# A minibinder against a helix and loop of a fern Copia-like protein

The binder covers a surface of the Retrotransposon Copia-like N-terminal domain-containing protein from Ceratopteris richardii. A target helix runs through this surface and leads into a loop bearing aromatic and basic side chains, with a neighbouring helix and a loop lysine alongside.

Target sequence: MANVDGMSQLTSDKLDKNNFHAWRFRMTNFLMGKGYWKYIEGENENALQLPERNRTADQVRAYEEWNQGARKIMYWLSVSIHDNMIGHIQDAKTPKEAWNSLVTLYETIATCRFRCGSGKAYHYLQRYS

Starting binder, 79 residues with three helices: NSNSNLSPEEREAQKEEVRERAKIVYKKVIERKAAAQGGALTESEKELMMEILEEDLEEELESEEFSFEDAMEDIEALQ

All structures and binding outcomes here are computational estimates, and none has been measured.

At the start, binder helices 1 and 2 lie against the target helix that carries Thr104, Leu105, Ile109 and Cys112. Helix 2 also reaches target His88 and Lys17. Helices 2 and 3 together surround target Phe114, and acidic residues on helix 3 pair with target Arg115. Each candidate is made from the best design so far and compared with it.

## Around target Ile109 and Cys112

Candidate 1 combines Leu53Phe and Leu57Met in binder helix 2, and the modelled interaction gets much weaker. In the starting design, Leu53 rests against target Ile109 and Cys112, and Leu57 against target Phe114. The candidate cannot be placed reliably, so its contacts are unknown. Both replacements are hydrophobic, which suggests that shape matters here as well as oiliness.

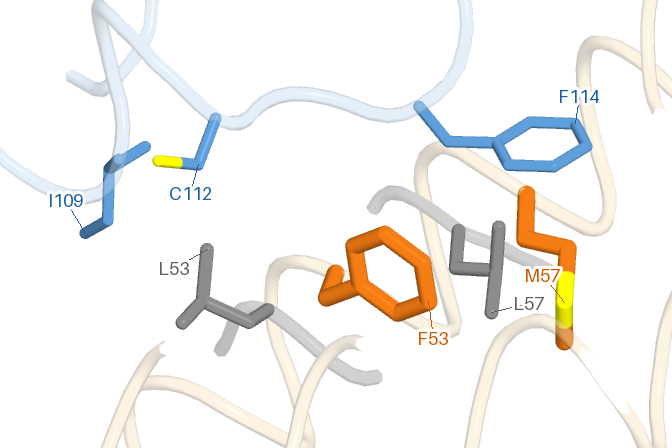
Leu53Phe and Leu57Met near target Ile109, Cys112 and Phe114, with old side chains in gray, new ones in orange and target residues in blue. The close-ups each come from a single predicted structure, whose polar contacts are dashed; the text goes by what most predictions agree on, which may be fewer bonds.

With Glu59Phe in helix 2 and Leu78Phe in helix 3, the modelled interface of candidate 2 deteriorates sharply. Glu59 normally forms a salt bridge with target Lys17, while Leu78 lies against target Thr111 and Cys112. No dependable arrangement emerges for the new rings. Phenylalanine cannot replace the charge pairing, and extra bulk at position 78 may add to the cost.

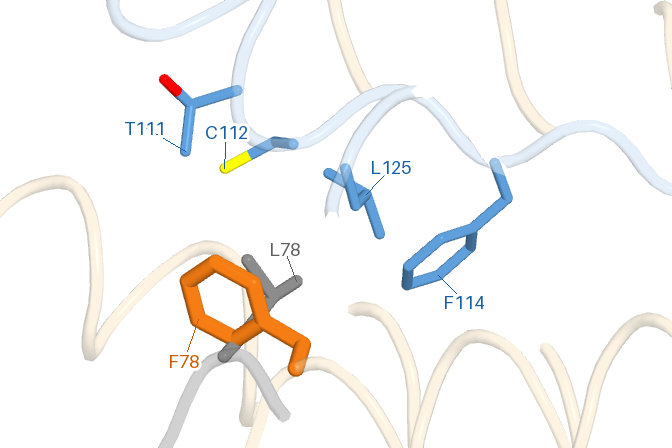
Leu78Phe with target Thr111, Cys112, Phe114 and Leu125.

Candidate 3 carries Gln37Phe in helix 1 and Leu53Met in helix 2. Its modelled interaction is far weaker, and its position on the target is uncertain. Phenylalanine lacks the amide with which Gln37 hydrogen-bonds to target Thr104, and flexible methionine may fill the space beside target Ile109 and Cys112 less well than leucine. Either could be responsible.

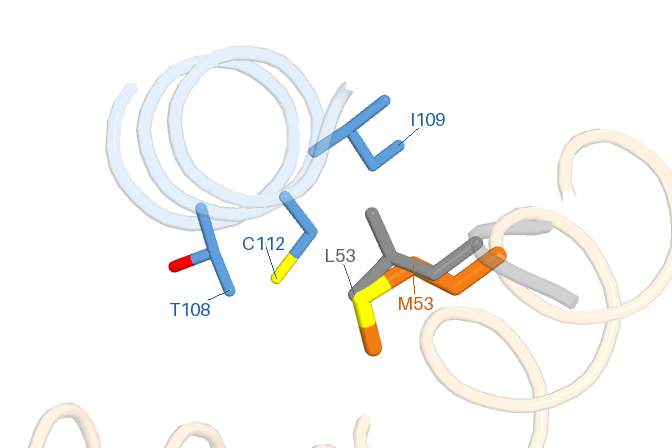
Leu53Met beside target Thr108, Ile109 and Cys112.

Glu45Lys and Leu53Lys, both in helix 2, make the modelled interaction much weaker in candidate 4. Glu45 starts out hydrogen-bonded to target Ser101, while Leu53 occupies a nonpolar patch. Burying a charge beside target Ile109 would plausibly be costly, although the prediction is too uncertain to locate either lysine.

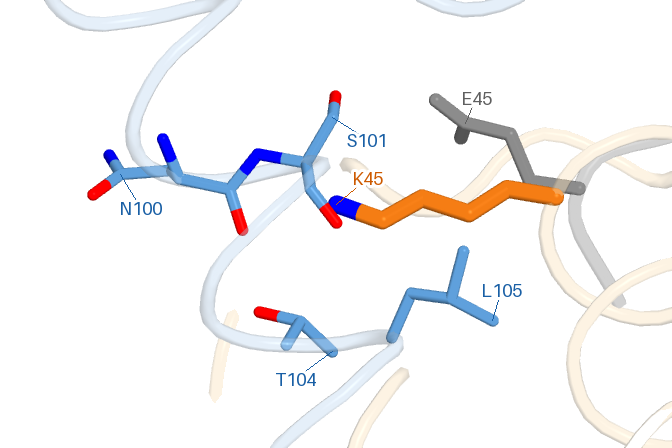
Glu45Lys laid onto the earlier design's pose, near target Asn100, Ser101, Thr104 and Leu105.

Candidate 5 introduces Lys33Asn in helix 1 and Leu48Lys in helix 2, leaving the modelled interaction essentially unchanged. Position 33 trades a salt bridge with target Glu107 for a hydrogen bond to target Thr108, and binder Gln37 gains a hydrogen bond to that glutamate. Lys48 leans on target His88 as leucine does. The exchanges seem to balance, and the starting design is retained.

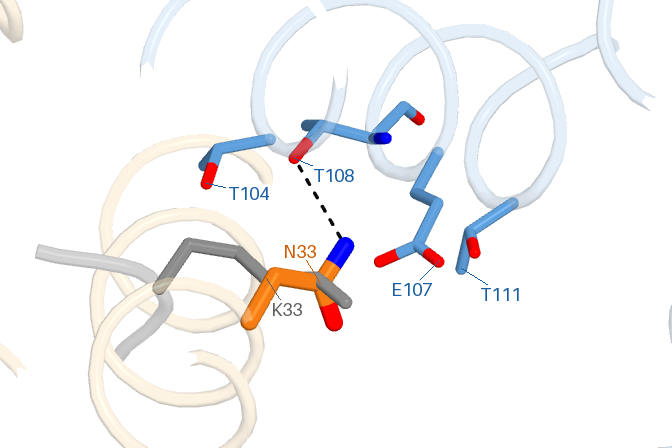
Lys33Asn among target Thr104, Glu107, Thr108 and Thr111.

In candidate 6, Leu41Arg accompanies Leu53Phe, and the modelled interface deteriorates greatly. Leu41, in the loop between helices 1 and 2, originally contacts target Thr104; neither new side chain can be located with confidence. Every candidate that removes Leu53 from target Ile109 and Cys112 fares badly, which points to this leucine, although it is never changed alone.

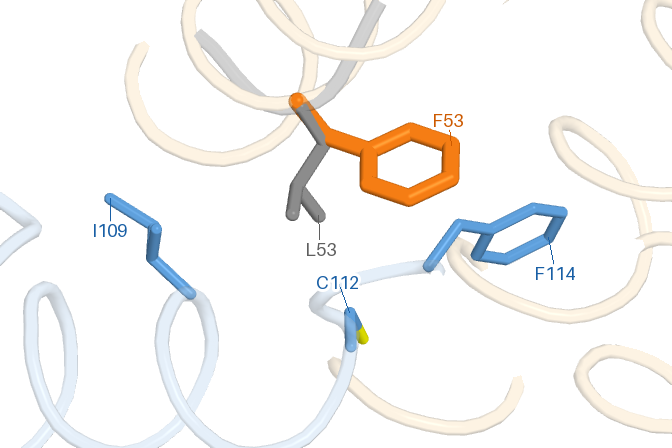
Leu53Phe overlaid on the earlier design's pose, with target Ile109, Cys112 and Phe114.

Candidate 7 pairs Phe66Val with Leu78Pro, and the modelled interaction gets weaker. Phe66, in the loop before helix 3, only grazes target Cys116, whereas Leu78 sits against target Thr111 and Cys112. The new complex is too uncertain to read. Proline lacks a backbone amide hydrogen and may disturb the end of helix 3.

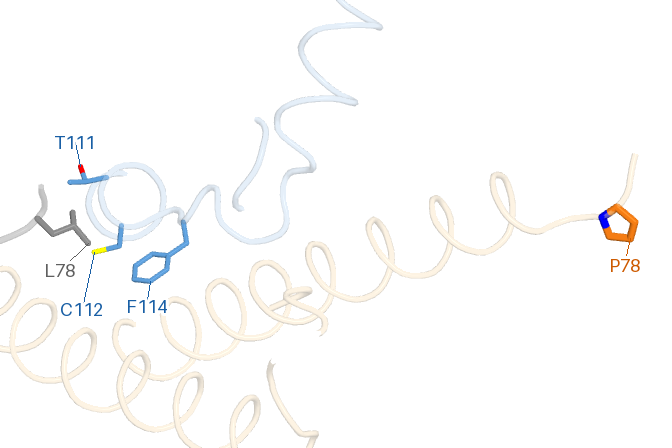
Leu78Pro superimposed on the earlier design's pose, near target Thr111, Cys112 and Phe114.

## Binder helix 2 and its neighbours, from target Phe114 to His88

Candidate 8 combines Glu60Ala in helix 2 with Leu78Ile in helix 3, and the modelled interface improves. Glu60 hydrogen-bonds to the backbone of target Phe114 and touches both that residue and target Cys116; alanine keeps only the packing against Phe114. Ile78 retains target Cys112 but loses Thr111, while binder Met49 gains contact with target Thr108. Alanine may help by favoring the helix or by removing a charge beside an aromatic ring, but its effect is not isolated. Both substitutions are carried forward.

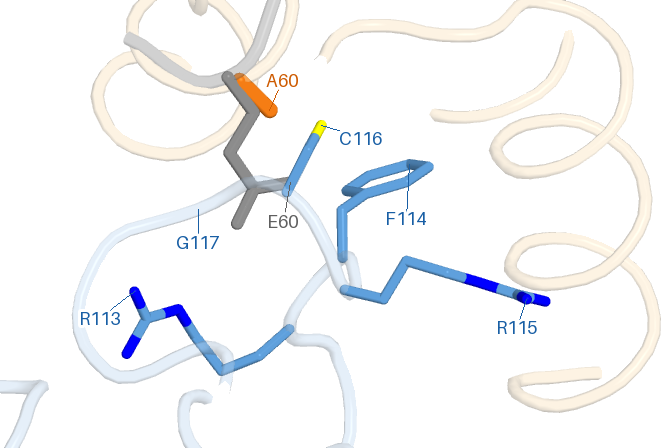
Glu60Ala beside the target loop from Arg113 to Gly117.

With Lys33Ala in helix 1 and Met49Tyr in helix 2, the modelled interaction of candidate 9 gets stronger. Ala33 gives up the salt bridge to target Glu107 and most of the contact with target Thr104. Tyr49 also loses Thr104, but keeps methionine's contacts with target Leu105 and Thr108 and adds a hydrogen bond to the Leu105 backbone. Binder Leu48 now reaches target Met85. A ring tipped with a hydroxyl may suit this partly polar surface. The pair joins the best design so far.

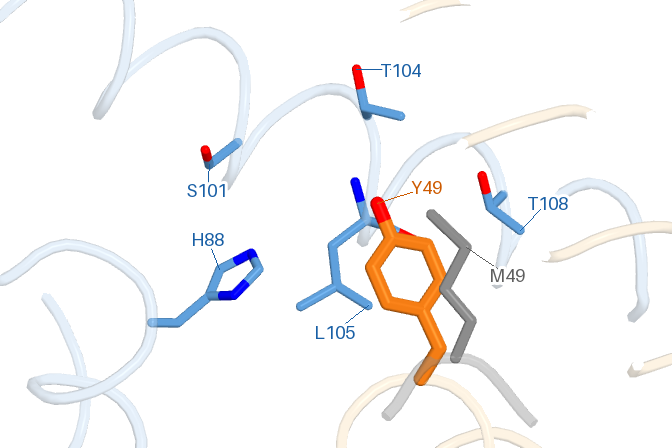
Met49Tyr with target His88, Ser101, Thr104, Leu105 and Thr108.

Candidate 10 makes Leu48Val in helix 2 and Asp74Glu in helix 3. The modelled interface deteriorates severely, with no trustworthy placement of the binder. Leu48 had touched target Met85 and His88. Asp74 had lain against target Phe114 and Arg115, holding the arginine by a salt bridge and a hydrogen bond to its backbone. Both substitutions preserve chemical character, so side-chain length probably matters at one or both sites.

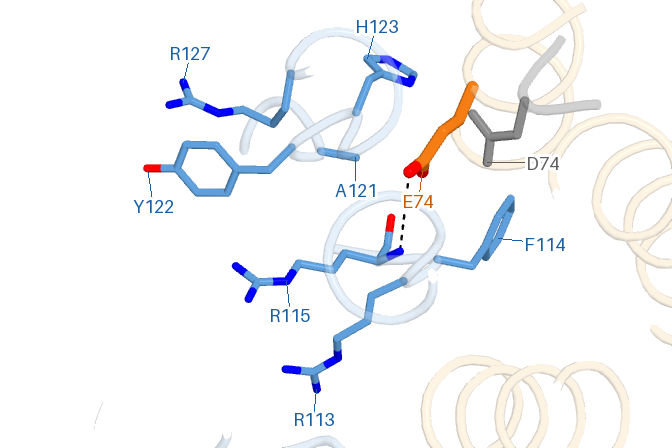
Asp74Glu with target Arg113, Phe114, Arg115 and nearby residues including His123.

Tyr49Met and Ile52Leu, both in helix 2, give candidate 11 a weaker modelled interaction. Methionine still meets target Leu105 and Thr108 but loses the backbone hydrogen bond. Leu52 keeps target Ile109 and loses Leu105, which isoleucine also reaches. A hydrogen bond gained between binder Gln37 and target Thr104 apparently does not make up for the looser hold around Leu105.

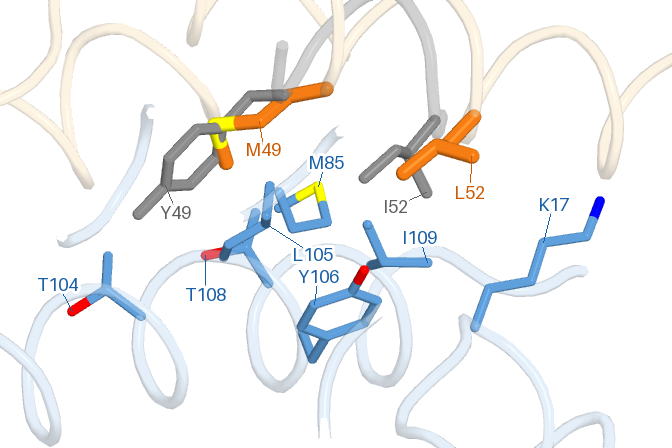
Tyr49Met and Ile52Leu among target residues including Lys17, Met85, Leu105, Thr108 and Ile109.

## The target loop and its margins

Candidate 12 brings Ala22Trp in helix 1 and Glu65Val in the loop after helix 2, and the modelled interface deteriorates. Tryptophan settles against target Phe114, which alanine hardly reaches, while position 65 stays at the fringe of target Cys116. Binder Arg32 gains target Thr111 and Cys112, and binder Leu48 gains target Leu105. However, binder Tyr26, Gln37 and Glu45 lose their packing against target Cys112, Thr104 and His88, respectively. The large ring may win its contact by displacing others.

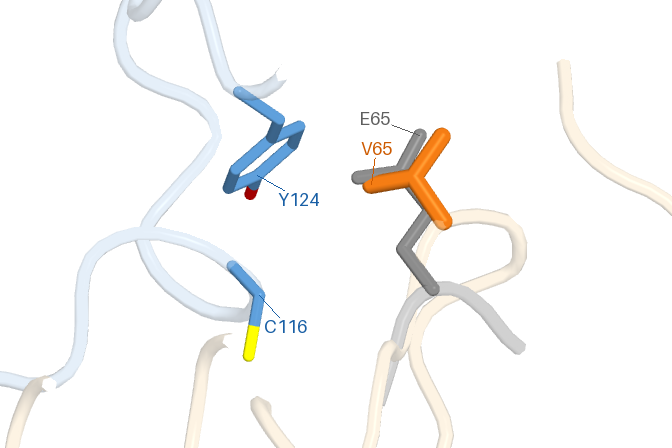
Glu65Val near target Cys116 and Tyr124.

For candidate 13, Val29Ile in helix 1 comes with Glu65Met in the loop, and the modelled interaction is much weaker. Ile29 contacts target Cys112 as valine does. Met65 reaches target Leu125, whereas glutamate only skims Cys116, and binder Ser63 loses its packing against target Cys116. These modest changes do not explain so large a decline.

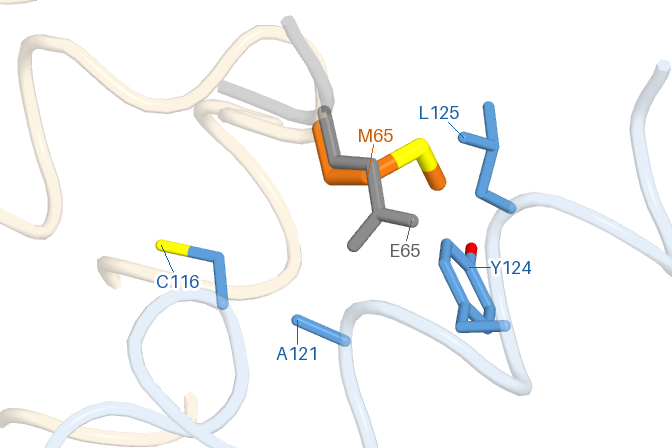
Glu65Met with target Cys116, Ala121, Tyr124 and Leu125.

Candidate 14 combines Tyr49Met with Asp74Trp, and the modelled interaction gets weaker. Position 49 again loses its hydrogen bond to target Leu105. Trp74 gives up aspartate's hold on target Arg115, instead lying along target Cys112, Arg113 and Phe114 and hydrogen-bonding to the backbone of Cys112 and Arg113. The binder shifts: its Asp56 and Glu59 now pair with Arg115, its Ile52 moves from target Leu105 to Lys17, and its Ser63 and Asp70 lose packing against the target loop. The rearranged contacts seem a poorer match than those they replace.

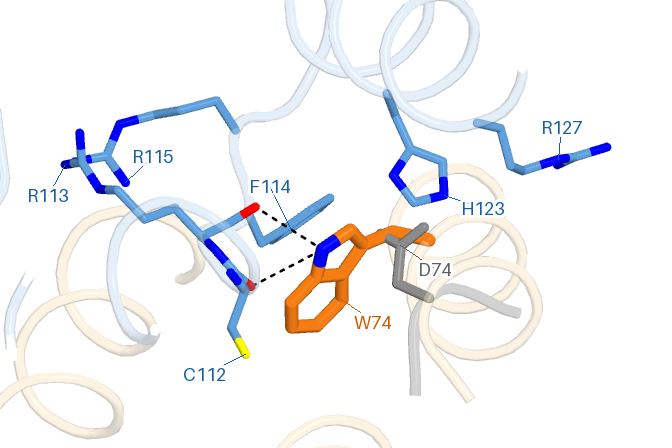
Asp74Trp beside target Cys112, Arg113, Phe114 and Arg115.

In candidate 15, Glu45Ser in helix 2 accompanies Ile78Leu in helix 3, and the modelled interface improves. Where Glu45 simply rests against target His88, the shorter serine makes a hydrogen bond to it. Leu78, the starting residue, recovers target Thr111 while keeping Cys112. Binder Ile52 gains target Lys17, and binder Ser63 loses its packing against target Cys116. The new hydrogen bond, the restored leucine or both could account for the gain, and both substitutions are kept.

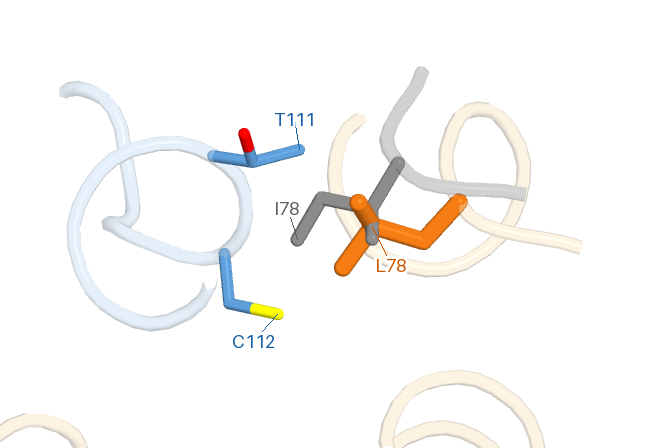
Ile78Leu next to target Thr111 and Cys112.

Candidate 16 changes helix 3 through Asp70Tyr and Ile75Val, and the modelled interaction holds about steady. Tyr70 loses the salt bridge to target Arg115 but stays against it and hydrogen-bonds to it through the binder backbone. Val75 preserves isoleucine's contact with target Phe114. Keeping both partners may be why the pair is tolerated. It is not carried forward.

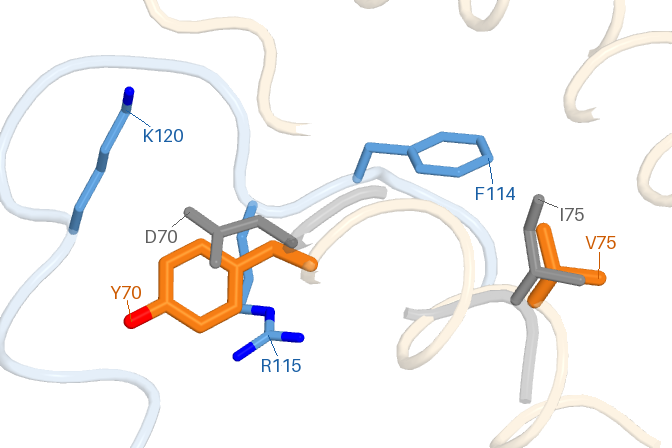
Asp70Tyr and Ile75Val with target Phe114, Arg115 and Lys120.

## Packing between target Leu105 and Phe114

Val29Phe in helix 1 and Glu73Phe in helix 3 make up candidate 17, whose modelled interface deteriorates sharply. Phe29 extends beyond target Cys112 to Thr108 and Thr111, while Phe73 forfeits the salt bridge to target Arg115 and scarcely meets it. Binder Ala22 and Tyr26 gain target Phe114, binder Ala60 slips from that ring to target Cys116, and binder Glu55 loses its salt bridge with target Lys17. Lost charge pairing may outweigh the added packing.

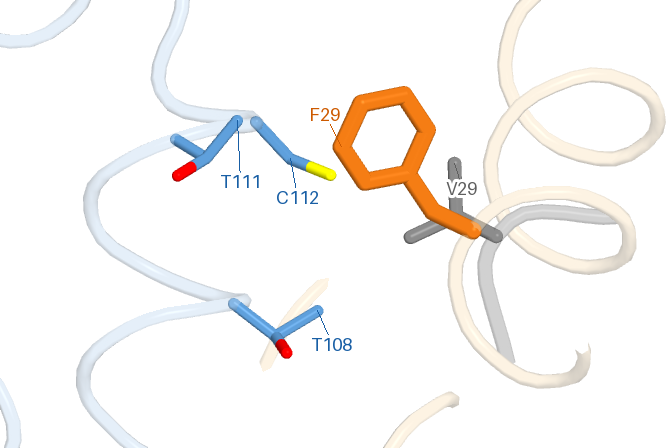
Val29Phe beside target Thr108, Thr111 and Cys112.

Candidate 18 carries Ala22Ile in helix 1 and Leu57Thr in helix 2, and the modelled interaction gets far weaker. Ile22 makes fuller contact with target Phe114 than alanine does, and Thr57 still touches that ring. Binder Tyr49 gains target His88, while binder Leu78 loses target Thr111. The contacts alone leave the size of the drop unexplained, though small, polar threonine may cover the ring less well than leucine.

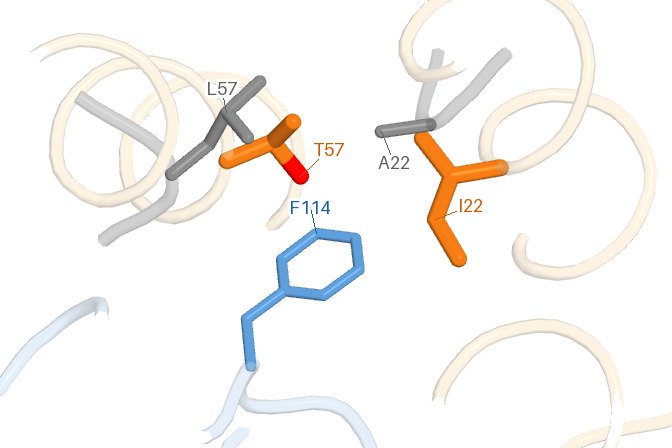
Leu57Thr and Ala22Ile around target Phe114.

With Tyr49Ile in helix 2 and Asp70Glu in helix 3, the modelled interface of candidate 19 deteriorates greatly. Ile49 meets target Leu105 and Thr108, as tyrosine does. Glu70 stays against target Arg115 but swaps the salt bridge for a hydrogen bond from its own backbone. Binder Ile52 loses target Lys17 and Leu105, and binder Glu55 no longer pairs with Lys17. Candidate 16 tolerates a similar exchange at position 70, so suspicion leans toward the loss of the tyrosine, without isolating it.

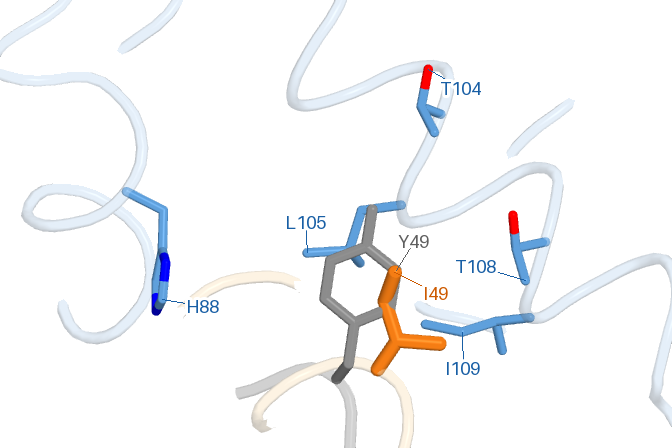
Tyr49Ile among target His88, Thr104, Leu105, Thr108 and Ile109.

## The whole interface

The best design overall is candidate 15, which differs from the start by Lys33Ala, Glu45Ser, Met49Tyr and Glu60Ala, with position 78 back at leucine. Its modelled interaction is much stronger than that of the starting design, and its interface is predicted with confidence.

Final sequence: NSNSNLSPEEREAQKEEVRERAKIVYKKVIERAAAAQGGALTESSKELYMEILEEDLEEALESEEFSFEDAMEDIEALQ

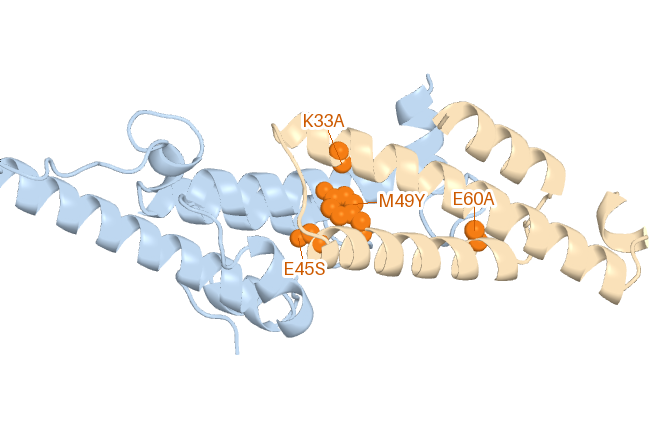
The final complex, with the target in pale blue, the binder in pale orange and side chains that differ from the start as orange spheres.

The predictions favor a closely fitted hydrophobic centre. Binder Ile52 and Leu53 cover target Leu105, Ile109 and Cys112, with binder Tyr26, Val29 and Leu78 closing around the cysteine. Binder Leu57, Ala60, Ala71 and Ile75 give target Phe114 a nonpolar setting. Toward target His88, the favored combination is serine at binder position 45, leucine at 48 and tyrosine at 49. The tyrosine's hydrogen bond is absent from the final model, so its value may lie more in how its ring fits against target Leu105 and Thr108.

Around this centre, the predictions favor acidic side chains: binder Glu55, Asp56 and Glu59 facing target Lys17, and binder Asp70, Glu73 and Asp74 facing target Arg115. Some salt bridges appear dispensable, since candidates lacking the one at binder position 33 or 70 can hold their ground.

Because substitutions come in pairs, what to avoid at any single position remains an inference. The predictions disfavor candidates that replace binder Leu53, Tyr49 or Asp74, put a polar residue at 57, enlarge 22 or 29, or exchange the acids at 59 and 73 for aromatic rings. On this surface, matching shape and charge appears to matter more than adding bulk.